Biochemist: What is the target, and where is its site?

Structural biologist: It is the bacterial sulfur carrier protein ThiS. The site spans exposed strands and neighboring loops, mixing hydrophobic and charged side chains. Every structure and binding outcome here is computed, not measured.

Biochemist: The target sequence is: MISLTVNGRNLQFDEELSGSQLLEKLDRNAKTLVIEHNGKIIPVAEFLESMVRDGDELELVTLVGGG

The starting nanobody is: QVQLQESGGGLVQAGGSLRLSCAASGSIVSKSSTTWYRQAPGKQREWVATMMRSGNAYYASSVEGRFTLSRDNAKNTVYLQMNSLKPEDTAVYYCNLLLDDKQYWGQGTQVTVSS

Numbering runs sequentially along each chain, without an antibody scheme. We begin with the nanobody mutation Ser54Lys, in CDR2. Which way, if any, does binding move?

Structural biologist: The starting design has no reliable pose, so Ser54 has no assignable contacts. Predicted binding stays put, and the added positive charge does not settle the pose. The start remains our working design.

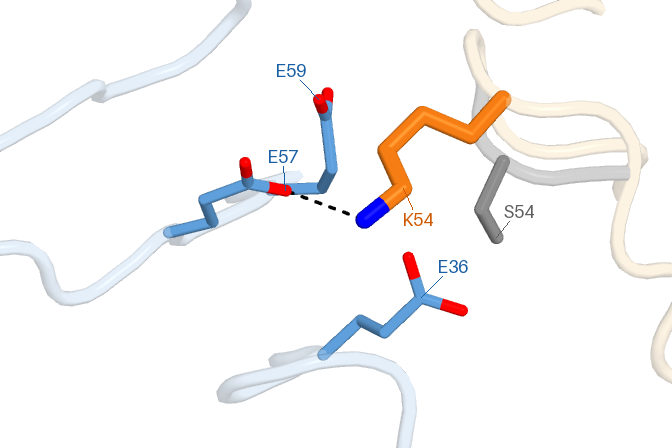
Ser54Lys near target Glu36, Glu57 and Glu59, with the old side chain gray, the new one orange and target residues blue. Throughout, dashed lines are the polar contacts of just the one model drawn; a bond that most other predictions lack is treated as absent in the text.

Biochemist: I need something at least as good as the working design. Does Arg53Leu + Asn56Gly, in CDR2, clear that bar?

Structural biologist: No, it is predicted to fall short. Two polar side chains go at once, but with neither design confidently placed, I cannot say which matters.

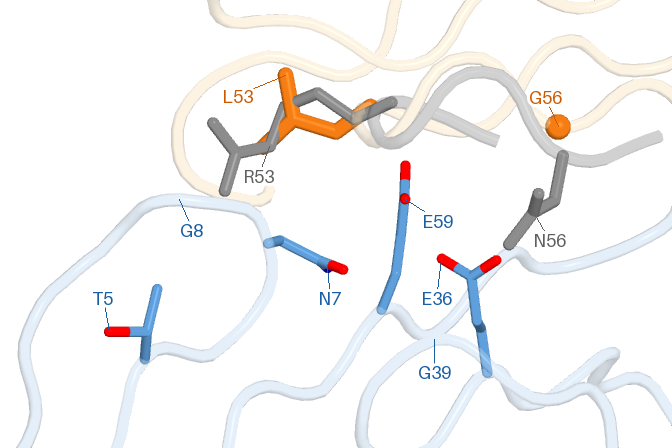
Arg53Leu + Asn56Gly near target Asn7, Glu36, Gly39 and Glu59.

Biochemist: Tyr58Phe + Asp101Glu, in CDR2 and CDR3: tighter, looser or the same?

Structural biologist: About the same, as modeled, and still without a dependable pose. Both are conservative, keeping an aromatic ring and a negative charge respectively.

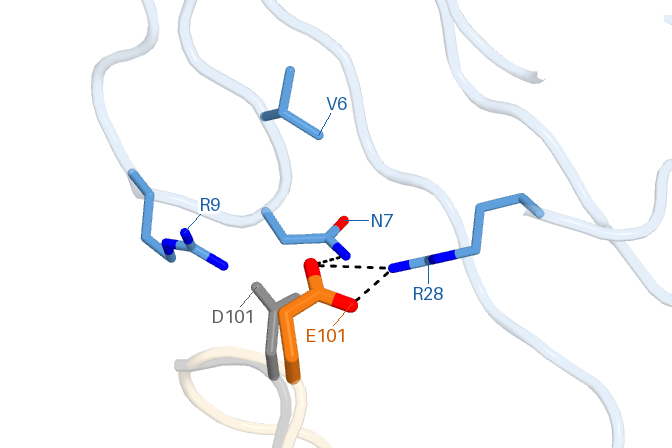
Asp101Glu near target Asn7, Arg9 and Arg28.

Biochemist: Does Val29Ile, in CDR1, weaken binding?

Structural biologist: No, predicted binding looks unaffected. It adds just one carbon, and the pose stays unresolved.

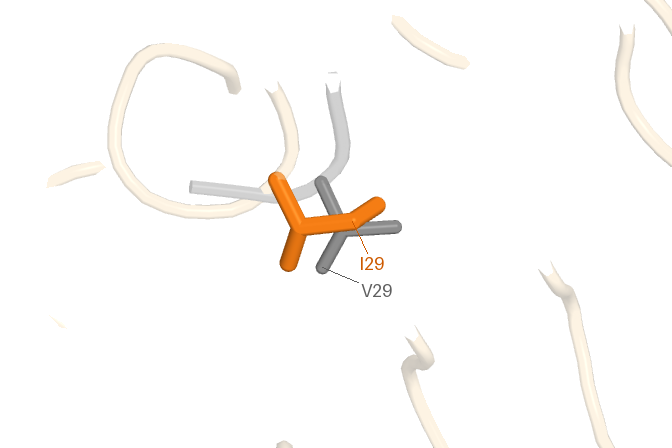
Val29Ile, with no target residue close enough to draw.

Biochemist: What does Ser33Asn + Ser54Ile, in CDR1 and CDR2, do to the strength of the complex?

Structural biologist: It weakens the modeled complex. Both serines give way to larger residues, but there are no trustworthy contacts to explain the loss.

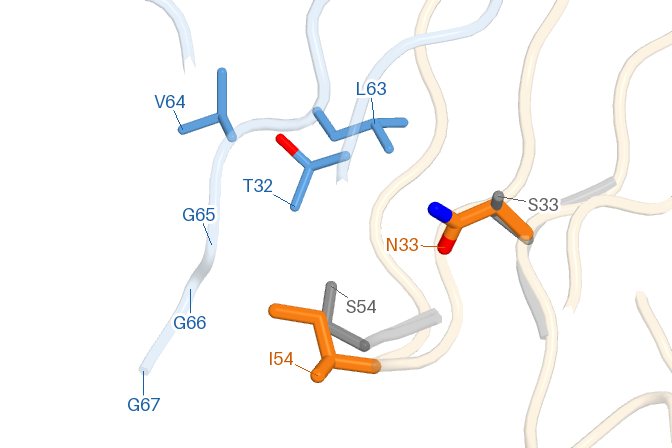
Ser33Asn + Ser54Ile near target Thr32, Leu63 and Val64, with the old binder laid onto the new pose.

Biochemist: Where does Ser33Ala + Ala57Arg, in the same two loops, take binding?

Structural biologist: Nowhere much, by prediction. Dropping a hydroxyl and adding a positive charge leaves the nanobody's placement uncertain.

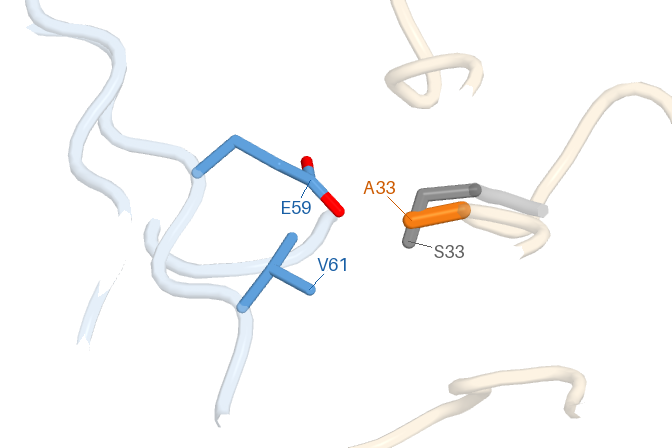
Ser33Ala near target Glu59 and Val61.

Biochemist: Is Ser54His + Asn56Trp at least as good as the working design?

Structural biologist: No, it is computed to be worse. Two rings may crowd CDR2, though without a credible pose that is a guess.

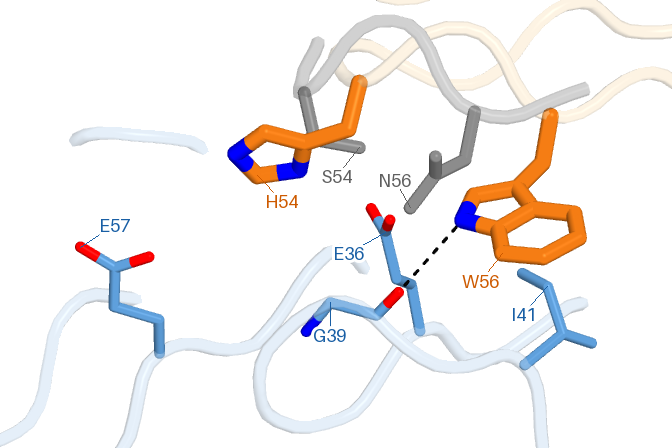
Ser54His + Asn56Trp near target Glu36, Gly39, Ile41 and Glu57.

Biochemist: Your verdict on Ile28Val, in CDR1?

Structural biologist: Much the same predicted binding. The side chain loses one carbon, and no clear pose emerges.

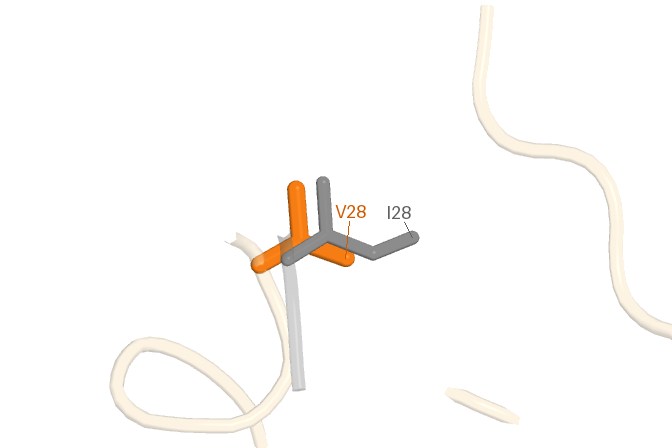
Ile28Val, with no target residue within drawing range.

Biochemist: Does Ser33Asn + Asp101Tyr weaken binding?

Structural biologist: Yes, in the prediction, with the pose still uncertain. This is another losing variant containing Asn33, but CDR3 also gives up a charge, so either could be responsible.

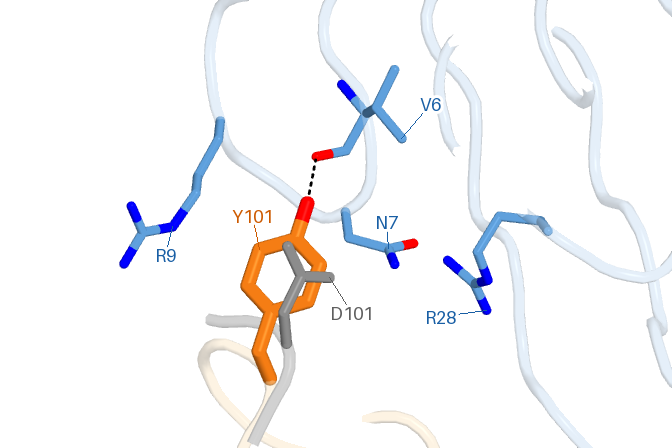
Asp101Tyr near target Asn7, Arg9 and Arg28.

Biochemist: How does Ser54Glu alone affect the complex?

Structural biologist: It is predicted to weaken it. Lysine is tolerated here, so negative charge may be unwelcome near the target's glutamates, though no firm pose supports that. The working design is still the start.

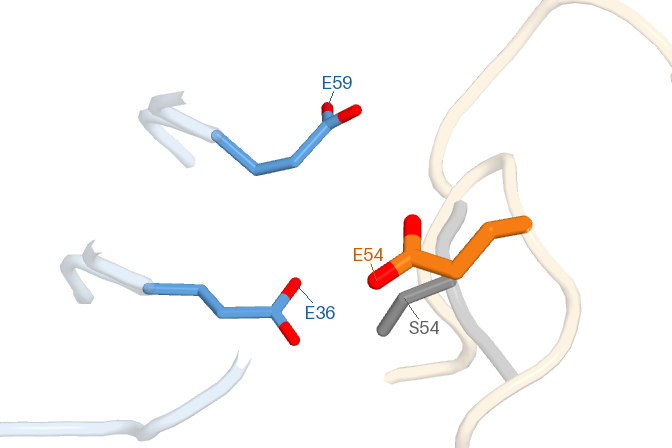
Ser54Glu near target Glu36 and Glu59.

Biochemist: In what direction does Tyr58Leu + Leu98Phe, in CDR2 and CDR3, move binding?

Structural biologist: Neither old residue has assignable contacts. Predicted binding goes upward, and a confident pose appears. Leu58 rests against target Val34 and Ile41, while Phe98 lies on target Val61. The new shapes probably fit this hydrophobic strand surface better, though I cannot divide the credit. This becomes the working design.

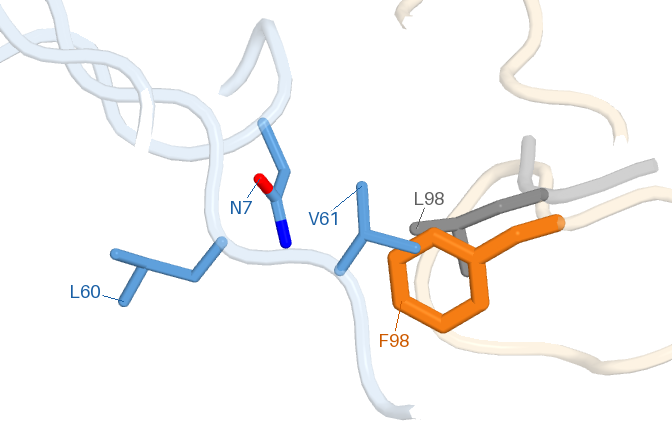
Leu98Phe near target Asn7, Leu60 and Val61.

Biochemist: Does Lys31Arg, in CDR1, hold up against that design?

Structural biologist: Lys31 makes no consistent contact with the target. The variant is predicted to match the working design. Arginine finds no steady partner either, which probably explains it, and we keep lysine.

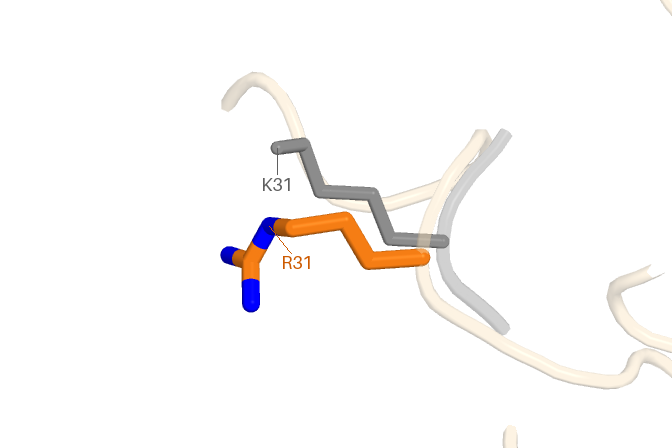
Lys31Arg, with no target residue near enough to show.

Biochemist: Asp100Glu + Asp101Ser, both in CDR3: tighter, looser or unchanged?

Structural biologist: Asp100 only grazes target Arg9, while Asp101 forms a salt bridge with target Arg28. The prediction is looser. Both new residues merely brush target Asn7 and Arg9. The bridge is gone, as is a hydrogen bond from the nanobody's Gln103 to the backbone of target Thr62. Neutral serine cannot replace the charge pairing, which probably contributes, although it is not tested alone. Both aspartates stay.

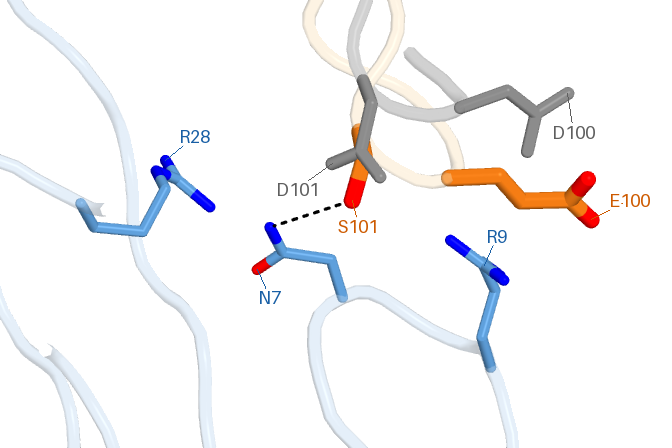
Asp100Glu + Asp101Ser near target Asn7, Arg9 and Arg28.

Biochemist: Does Gln103His, also in CDR3, cost any binding?

Structural biologist: Gln103 makes that backbone hydrogen bond to Thr62 and packs against target Val64. The mutation is predicted to strengthen binding. Histidine keeps both interactions, so the contacts alone do not explain the gain. Perhaps its flat, less flexible side chain sits better against the valine. His103 joins the working design.

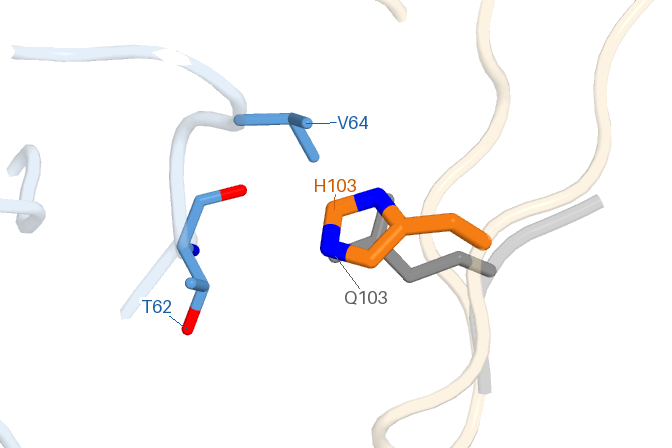
Gln103His near target Thr62 and Val64.

Biochemist: What does Met52Phe + Ser54Lys, in CDR2, do to the complex?

Structural biologist: Met52 lies across target Val34, Glu36, Ile41, Glu59 and Val61, and Ser54 hydrogen-bonds to Glu36. The pair strengthens the modeled complex. Phe52 keeps methionine's contacts and adds target Ile35, while Lys54 trades the hydrogen bond for a salt bridge with target Glu57. The gain comes despite His103 losing its backbone hydrogen bond.

A broad ring plausibly covers the strands better, and lysine suits their acidic edge. Ser54Lys alone makes no predicted difference in the starting design, so it may need a settled pose to help, or Phe52 may supply the gain. Both carry forward.

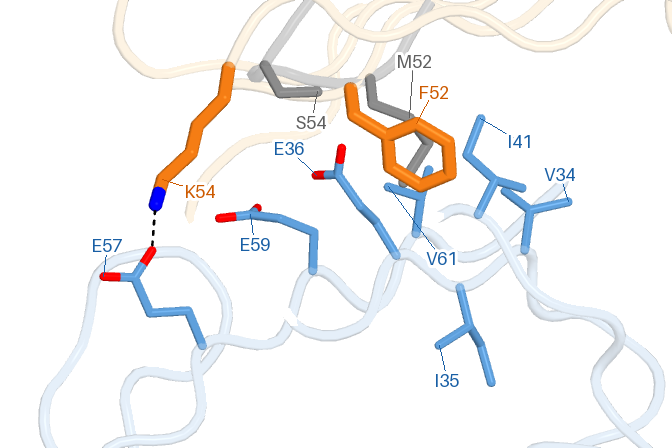
Met52Phe + Ser54Lys among target Val34, Ile35, Glu36, Ile41, Glu57, Glu59 and Val61.

Biochemist: Which way does Ser32Gly + Ser33Ala, in CDR1, shift binding?

Structural biologist: Ser32 has no lasting target contact, and Ser33 sits against target Val61. Predicted binding rises. Gly32 has no steady partner either, and Ala33 still meets Val61. A methyl group may suit valine better than a hydroxyl does, or glycine may let the loop adjust. Ala33 brings no gain alongside Arg57 in the unsettled starting design, so its own contribution is uncertain. Both are kept.

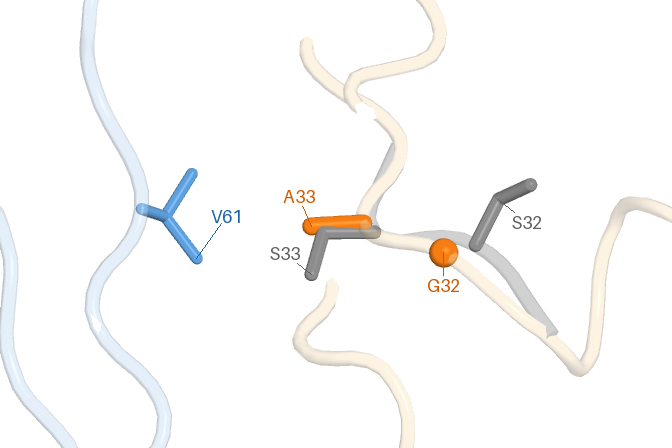
Ser32Gly + Ser33Ala near target Val61.

Biochemist: Which design comes out best overall?

Structural biologist: The one carrying Ser32Gly + Ser33Ala + Met52Phe + Ser54Lys + Tyr58Leu + Leu98Phe + Gln103His. It has a confident modeled interface and is predicted to bind far better than the start.

Its sequence is: QVQLQESGGGLVQAGGSLRLSCAASGSIVSKGATTWYRQAPGKQREWVATMFRKGNALYASSVEGRFTLSRDNAKNTVYLQMNSLKPEDTAVYYCNLFLDDKHYWGQGTQVTVSS

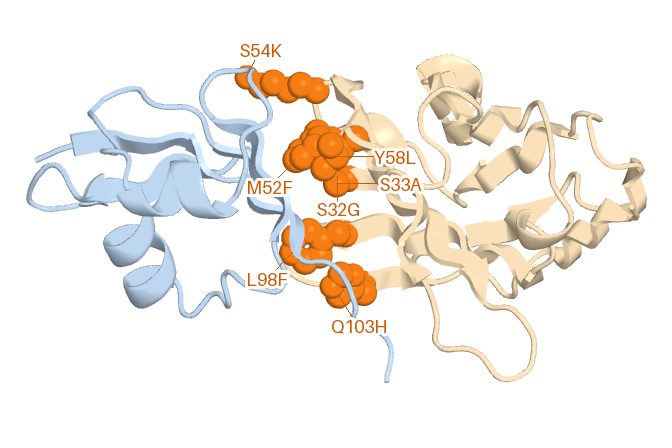
The whole final complex, with the target pale blue, the nanobody pale orange and side chains that differ from the start as orange spheres.

Biochemist: So what does this target want from a binder?

Structural biologist: The predictions favor hydrophobic cover over target Val34, Ile41 and Val61, supplied by aromatic Phe52 and Phe98, aliphatic Leu58 and small Ala33. Further along, His103 packs against target Thr62 and Val64. The framework takes part too, although it is never varied: Trp47 meets target Leu63, Tyr37 and Trp105 meet Val64, and Tyr37 also hydrogen-bonds to that valine's backbone.

Around this patch they favor complementary charges, with Arg53 facing target Glu59, Lys54 facing Glu57 and Asp101 facing Arg28. Polar Asn56 hydrogen-bonds to target Glu36 and the backbone of Gly39. Conservative swaps at nanobody positions 28, 29 and 31 make little predicted difference.

The predictions argue against glutamate at nanobody position 54. More tentatively, because these mutations come only in pairs, they disfavor removing the charge at 53 or 101, replacing Asn56 with glycine or tryptophan, and putting asparagine at 33.